Side-chain changes in a minibinder against a DUF2441 protein

The surface this binder covers lies mostly near the target's C-terminus, where a strand rich in nonpolar residues runs between a loop and the chain's tail. The target is a DUF2441 domain-containing protein from Bacillaceae, and the binder is an 86-residue minibinder. All structures and binding outcomes here are computed, not measured.

Target sequence: MVDYFHVSNEVLESGRMLECKYGKVILNERYYSDSDHYHNQYLREIIFEEVRKSNFADKPSRLKSIYLFDEIRLALKYRNDLKKKYIYTVRIEDGSKLLRTDMNLINLSVGKSIDEIRSLASRYFSDCKKTDNTEVICEGSVSIENRMHIVEAYGMLFLLYSNG

Starting binder sequence: GEREAKFDLIDNPRASEEQRRAIIREAREYADGFLRRGYSVTVTVFASAGEAALMARLVREELSGVFVRVVDDRGNVREFRVPPRN

A model of the two together, with the target as the first chain:
């Protein structure tokens, strides 16, 4: 069985169904107010979805997905890099669409032409080798199992998966 | 039994041996609590290849009644059981 992890600043109770917050933010017209950053982010995501619809229709949409990790070390790296608070284990219902892919392909889109972004999107929706930037996106029902208990001292960590 | 508690312990090679023992002793307190409640306990240790043997020794010395997996950054896995203390 593969364990899946969700990283969030939110306190989420066991049994809570996760919402596709990223896609809601991207598609919310109010967030395109006056920032080149948000406008470029929107453009990237529309191009990625166009490529998906055209050539990878069986893959989950980033706009409809919950964002996960399939290794604890990757969840920890993301939490540290993005200064997030919590890591959760989750349950994914059968029949959900899953894609393991490379988050760096998103980051590489900065400053690229539309054709270059289309090429990155094709790589993103293809089968990627695992890297230190691997993510799993899931279009389907994802619920919180447990919040991980994390103790940090001396640059070391211990993590408890089970709620006793 | 069917009840299982899982711990991950992630090493810092820059930590002193005493600092490593301190966090391992803290993990032991949690593990002992689960063992008293009838859980089986597995501790997975992540360490560099150069530190894996040291971490295995420290965990063997400090923990009690748990199953241990030591995973290094080259993919090697060492597994052993630490017997309960009397």
């Amino acid at each position: 069985m593969v364990d899946y992890f969700h990283v969030s600043n939110e306190v989420l109770e066991s049994g809570r169904m996760l919402e596709c917050k990223y896609g809601k933010v991207i598609l919310n017209e109010r967030y395109y107010s006056d920032s080149d950053h948000y406008h470029n982010q929107y453009l990237r995501e529309i191009i990625f979805e166009e490529v998906r619809k055209s050539n990878f229709a069986d893959k989950p949409s980033r706009l409809k997905s919950i964002y996960l990790f399939d290794e604890i070390r990757l969840a920890l790296k993301y939490r540290n890099d993005l200064k997030k608070k919590y890591i959760y284990t989750v349950r994914i219902e059968d029949g959900s669409k899953l894609l393991r892919t490379d988050m760096n392909l998103i980051n590489l889109s900065v400053g690229k032409s539309i054709d270059e972004i289309r090429s990155l999107a094709s790589r993103y929706f293809s089968d990627c080798k695992k890297t230190d930037n691997t993510e799993v996106i899931c279009e389907g029902s994802v619920s919180i199992e447990n919040r991980m208990h994390i103790v940090e001292a001396y640059g070391m960590l211990f993590l408890l998966y089970s709620n006793g | 039994g069917e009840r299982e508690a899982k711990f991950d312990l992630i090493d810092n090679p820059r930590a002193s041996e005493e600092q490593r023992r301190a966090i391992i002793r803290e993990a032991r307190e949690y593990a002992d609590g689960f063992l008293r409640r009838g859980y089986s306990v597995t501790v997975t240790v992540f360490a560099s290849a150069g530190e894996a043997a040291l971490m295995a020794r420290l965990v063997r010395e400090e923990l009690s009644g748990v199953f241990v997996r030591v995973v290094d950054d080259r993919g090697n896995v060492r597994e052993f059981r630490v017997p309960p203390r009397n």

At the start, the binder's first strand pairs with the target's strand through backbone hydrogen bonds to L157, L159 and Y161. Its first helix lies over target residues M156, F158 and L160. Each trial is compared with the parent, the leading design at that point.

Trial 1. Up, down, or flat: where does binding go after A27L, in the binder's first helix?

Prediction: Up. Both alanine and leucine rest against target F158, but the larger leucine probably fills the space beside that ring more fully. Binder A22 also comes into contact with target Y154. A27L is carried forward.

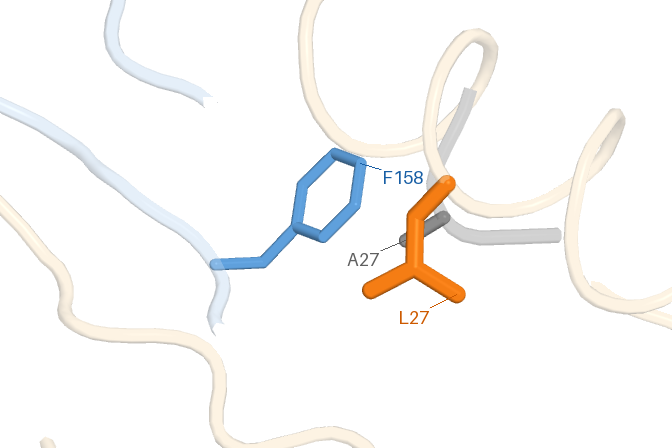
A27L beside target F158, with the old side chain gray, the new one orange and target residues blue. Here and below, any dashes link polar atoms that lie close in one sampled model; the description keeps to bonds found in a majority of the models.

Trial 2. How would binding shift if the binder took on L9I in its first strand and L27V in the helix?

Prediction: It would probably not shift. Binder L9 leans on target F158, whereas isoleucine only grazes M156, L157 and F158. Valine at 27 still reaches F158, and binder I23 moves its contacts toward target A153 and Y154. This nonpolar cluster seems able to rearrange around similar side chains. The parent stays.

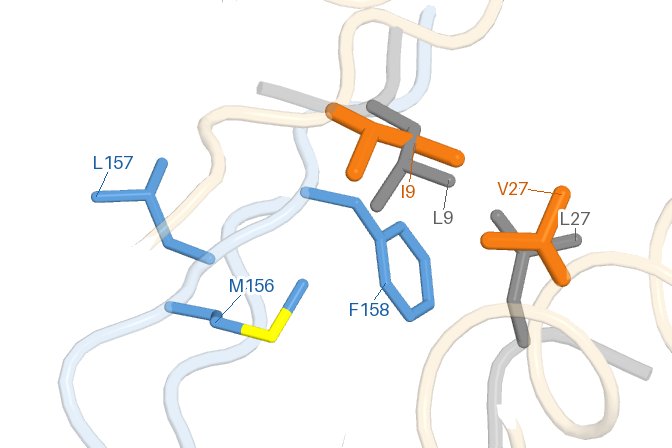
L9I and L27V with target M156, L157 and F158.

Trial 3. Is binding gained or reduced with R3K, early in the binder's first strand?

Prediction: Neither; it is about the same. Arginine and lysine are both positive, and each only brushes target N163. A new contact between binder F34 and target S162 brings no evident benefit, and the change is not kept.

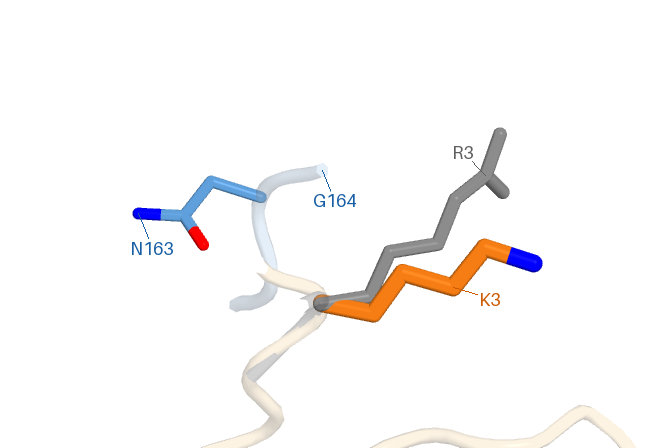
R3K near target N163 and G164, with the old binder overlaid on the new pose.

Trial 4. Is binding up, down, or flat after D8S in the binder's strand and Y30D in its helix?

Prediction: Flat. Serine keeps the backbone hydrogen bond with target L159 but gives up aspartate's hydrogen bond and contact with Y161. Binder Y30 lies against target H149, V151 and F158, while aspartate there hardly reaches H149 and F158. Neither original side chain appears essential, although the two effects could offset each other. Both changes are dropped.

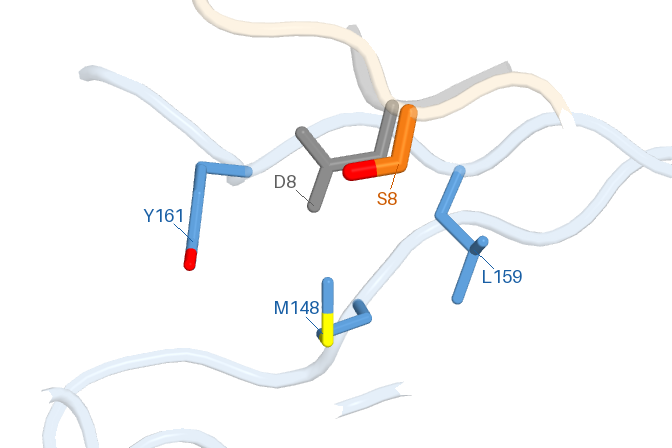
D8S with target M148, L159 and Y161.

Trial 5. How would binding shift with E4F and K6R, both in the binder's first strand?

Prediction: It would probably strengthen. Binder E4 offers only a backbone hydrogen bond to target N163. Phenylalanine keeps that, adds a bond between the two backbones there, and settles against Y161 and N163. Arginine at 6 retains lysine's backbone bond and contact with target Y161 and forms a salt bridge with target D3. Longer strand pairing, nonpolar burial or charge pairing could each help, and this trial cannot separate them. Both changes join the parent.

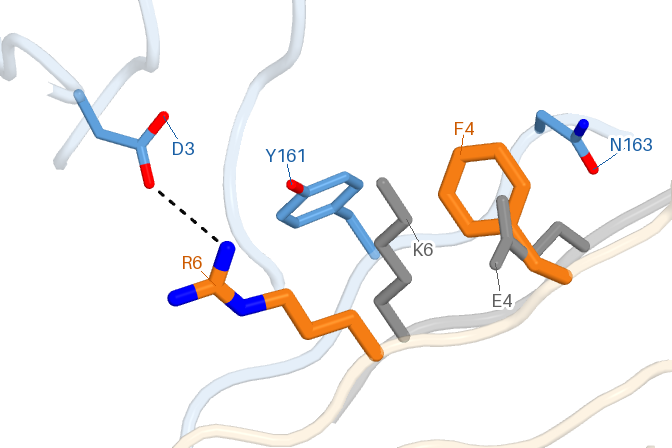
E4F and K6R with target D3, Y161 and N163.

Trial 6. Is binding gained or reduced with E2D, near the binder's N-terminus, and L27I in the helix?

Prediction: Neither. Either acid at position 2 makes a backbone hydrogen bond to target N163, so side-chain length may matter little there. Isoleucine matches leucine in size and preserves the contact with target F158. The parent is retained.

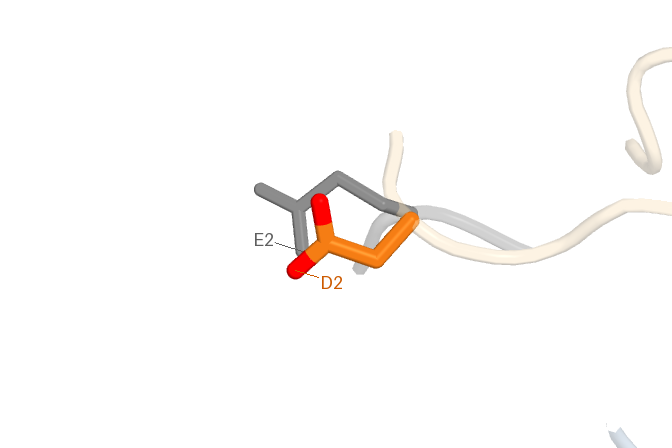
E2D, with the old binder overlaid on the new pose and no target residue near enough to draw.

Trial 7. Up, down, or flat: what follows from Y30H in the binder's helix?

Prediction: Flat. In this parent, tyrosine covers target V151, F158 and L160, while the smaller, more polar histidine only skims F158 and L160. Together with trial 4, this suggests that the tyrosine contributes less than its broad contact implies. Y30 remains.

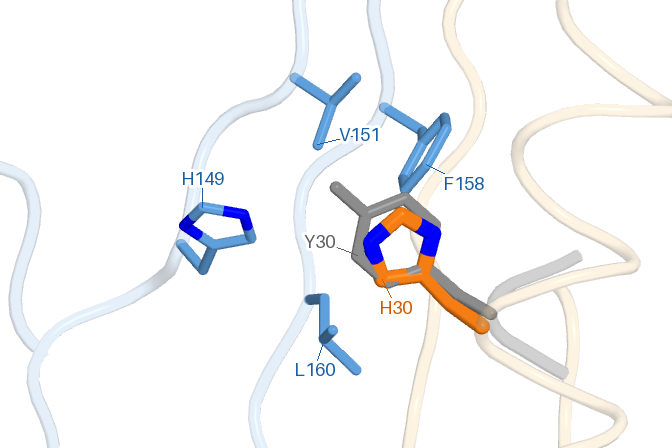
Y30H with target H149, V151, F158 and L160.

Trial 8. How would binding shift if the binder's helix took on L27A?

Prediction: It would likely weaken, and by a lot. Alanine still meets target F158, but binder A22 loses target Y154 and binder I23 loses target A153. This reversal of trial 1 supports the idea that a nonpolar side chain larger than alanine both covers F158 and helps seat the helix. The parent keeps L27.

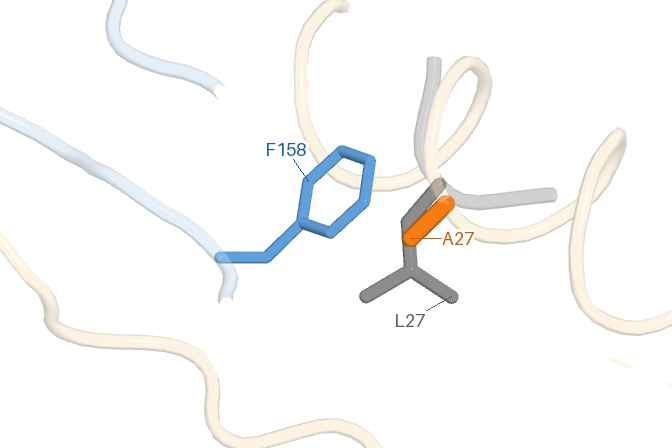
L27A beside target F158.

Trial 9. Is binding gained or reduced with D8F, in the binder's first strand?

Prediction: Gained, by a large margin. The parent's aspartate contacts only target L159. Phenylalanine holds the same backbone hydrogen bond with L159 and reaches into a patch formed by target I72, M148, L159 and Y161. The likely reason for the gain is that an aromatic ring buries this greasy surface, which neither a charged aspartate nor a small serine can do well. Binder Y30 also gains a hydrogen bond to target H149. D8F is carried forward.

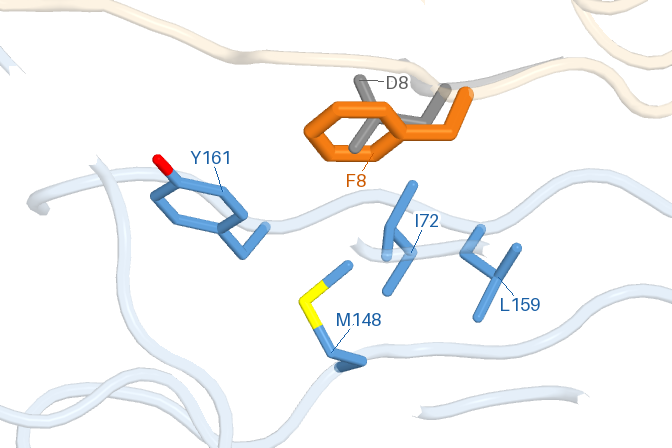
D8F with target I72, M148, L159 and Y161.

Trial 10. Does binding go up, go down, or stay flat after R6P in the binder's first strand and F46A in its second?

Prediction: Down, sharply. Proline still touches target Y161 but loses arginine's hydrogen bonds to it and the salt bridge with target D3. Proline has no backbone NH to donate, and the pairing of binder F4 with target N163 also disappears. Meanwhile, alanine at 46 loses phenylalanine's hold on I72 and R73 in a target helix. A frayed strand, the missing ring or both could be responsible. Neither change is kept.

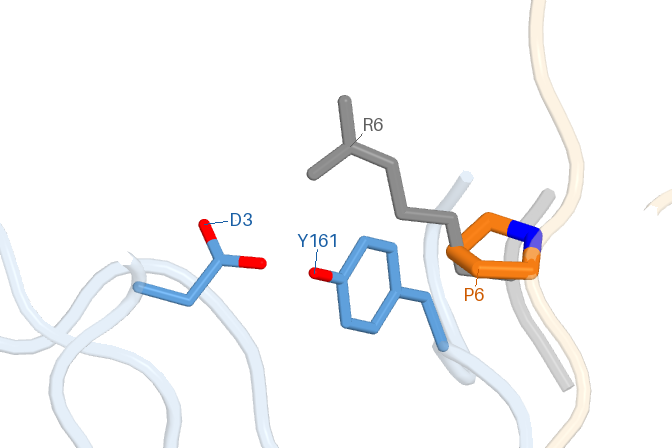
R6P with target D3 and Y161.

Trial 11. How would binding shift with N12Y, in the loop after the binder's first strand, and F34M in the helix?

Prediction: It would probably hold steady. Asparagine's hydrogen bond to the backbone of target G155 gives way to a faint tyrosine contact with M156. Phenylalanine at 34 sits against target L160 and S162, while methionine just reaches S162. Binder Q19 gains a hydrogen bond to the backbone of target Y154, and binder Y30 picks up L160, which may compensate. The parent stays.

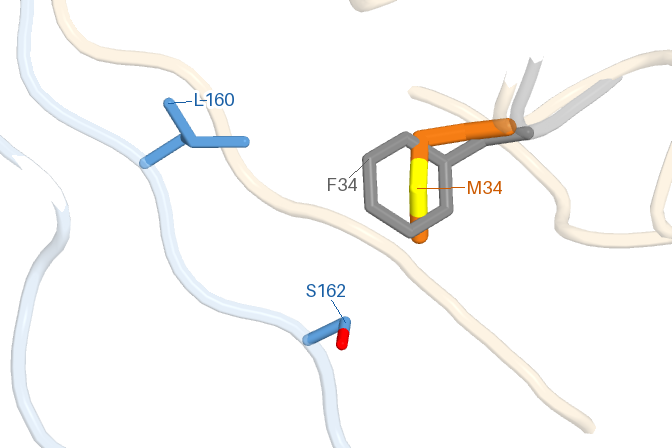
F34M with target L160 and S162.

Trial 12. Is binding gained or reduced with R20A, early in the binder's helix?

Prediction: Neither; it is essentially unchanged. Alanine contacts target M156 as arginine does, suggesting that the long chain and its charged tip add little at this nonpolar spot. R20 is retained.

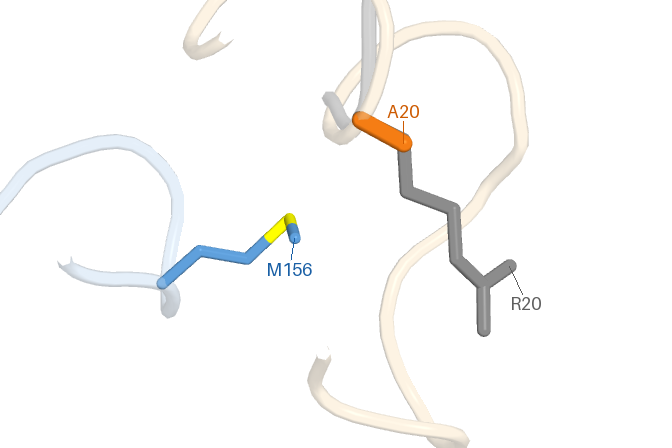
R20A beside target M156.

Trial 13. Up, down, or flat: where is binding after R6K in the binder's strand and L27M in its helix?

Prediction: Flat. Lysine lacks arginine's additional hydrogen bond to target Y161, but keeps the backbone pairing, the contact with that ring and the salt bridge with target D3. Methionine, like leucine, lies against target F158. Each change preserves the character of its position, which probably explains the tolerance. Neither is adopted.

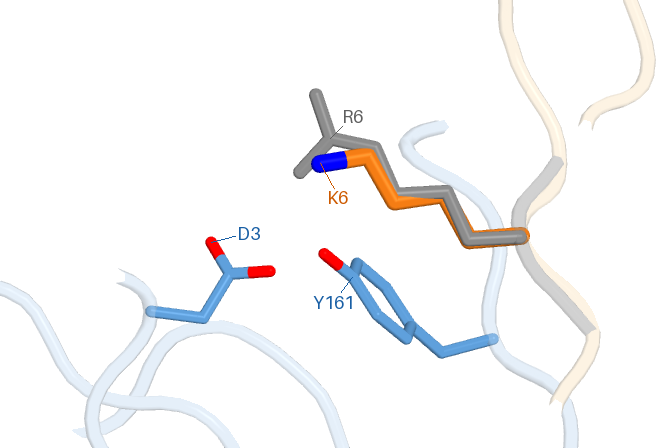
R6K with target D3 and Y161.

Trial 14. How would binding shift if the binder's first strand took on F4T?

Prediction: It would probably not shift. Threonine gives up the ring's contacts with target Y161 and N163, yet its backbone still pairs with that of N163. The ring therefore looks dispensable. If position 4 helps in trial 5, it may do so through that pairing. The parent keeps F4.

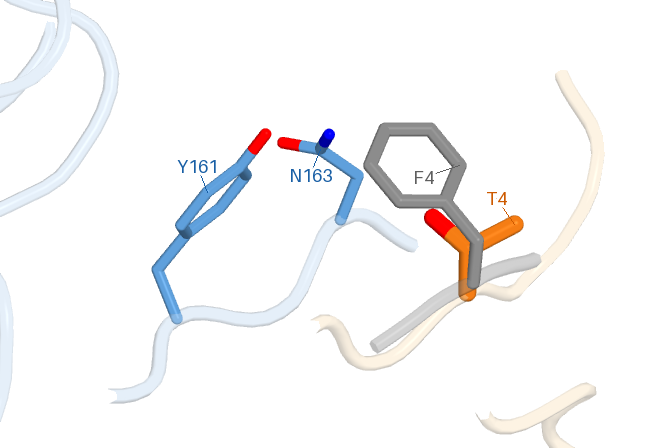
F4T with target Y161 and N163.

Trial 15. Is binding gained or reduced with R3F and I10T, at opposite ends of the binder's first strand?

Prediction: Reduced. Phenylalanine at 3 trades arginine's light touch on target N163 for contact with G164. Threonine at 10 keeps isoleucine's backbone pairing and contact with target L157 and even adds a hydrogen bond to its backbone, while binder A15 loses target M156. The contacts do not clearly explain the decline. A polar hydroxyl may suit the surroundings of L157 poorly, but neither change is tested alone. Both are dropped.

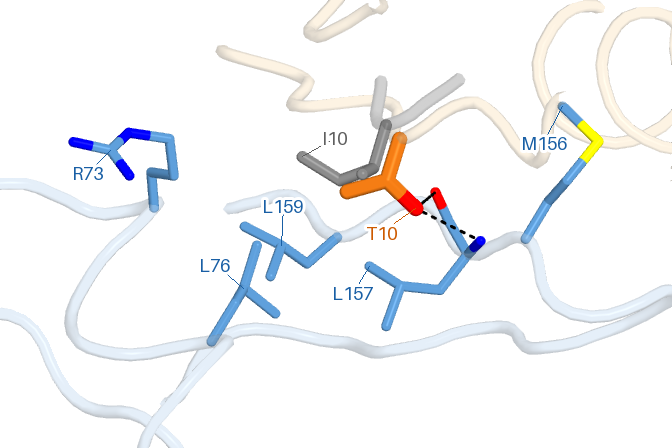
I10T with target R73, L76, M156, L157 and L159.

Trial 16. Is binding up, down, or flat after F4L in the binder's strand and L27R in its helix?

Prediction: Far down. Leucine at 4 keeps the backbone bonds to target N163 but loses the ring's contacts. Arginine at 27 meets target V151 as well as F158, bringing a charge onto nonpolar surface, and binder A22 and E26 lose target Y154 and F158, respectively. Since trial 14 tolerates losing the ring at 4, L27R is the likelier cause, though it is not isolated. The parent stands.

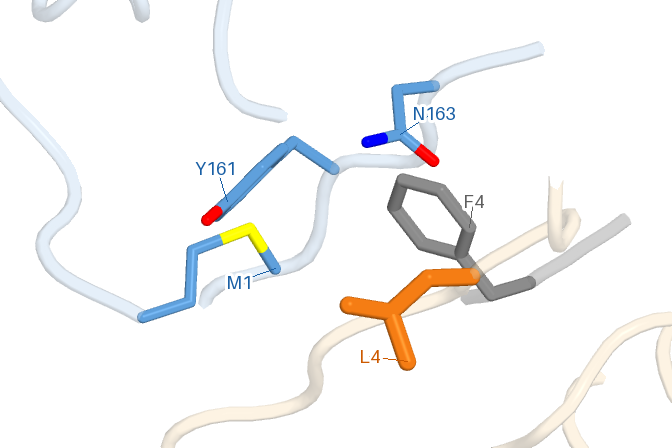
F4L with target M1, Y161 and N163.

The best design overall comes from trial 9 and carries E4F, K6R, D8F and A27L. It is predicted to bind far better than the starting design, and its interface is modelled with confidence.

Final binder sequence: GERFARFFLIDNPRASEEQRRAIIRELREYADGFLRRGYSVTVTVFASAGEAALMARLVREELSGVFVRVVDDRGNVREFRVPPRN

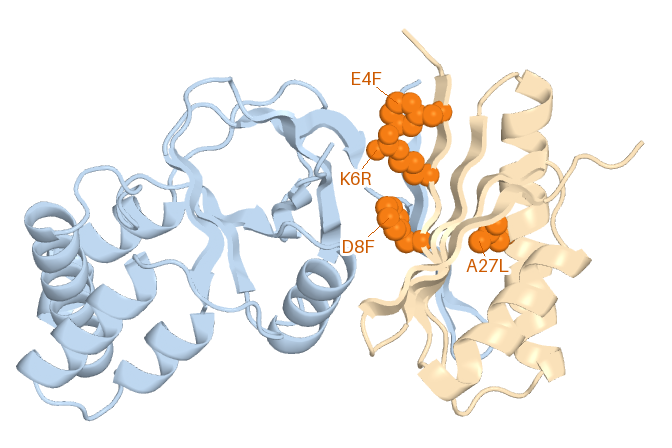
The final complex, with the target pale blue, the binder pale orange and the side chains from E4F, K6R, D8F and A27L as orange spheres.

For this target, the predictions favor a binder strand whose positions 4, 6, 8 and 10 pair with the backbone of target N163, Y161, L159 and L157, together with a helix covering F158. The clearest side-chain preferences are phenylalanine at binder position 8, against target I72, M148, L159 and Y161, and a nonpolar residue larger than alanine at 27. Leucine serves there, and valine, isoleucine and methionine appear acceptable in paired changes.

With less certainty, the predictions favor arginine or lysine at binder position 6 facing target D3, isoleucine at 10 beside target L157, and phenylalanine at 46 against target I72 and R73. Binder positions 2, 12, 20, 30 and 34 tolerate the replacements tried, and position 4 accepts threonine. The predictions argue most directly against alanine at 27. Arginine at 27, proline at 6, alanine at 46, and phenylalanine at 3 or threonine at 10 are also best avoided, though the evidence for each comes only from paired changes.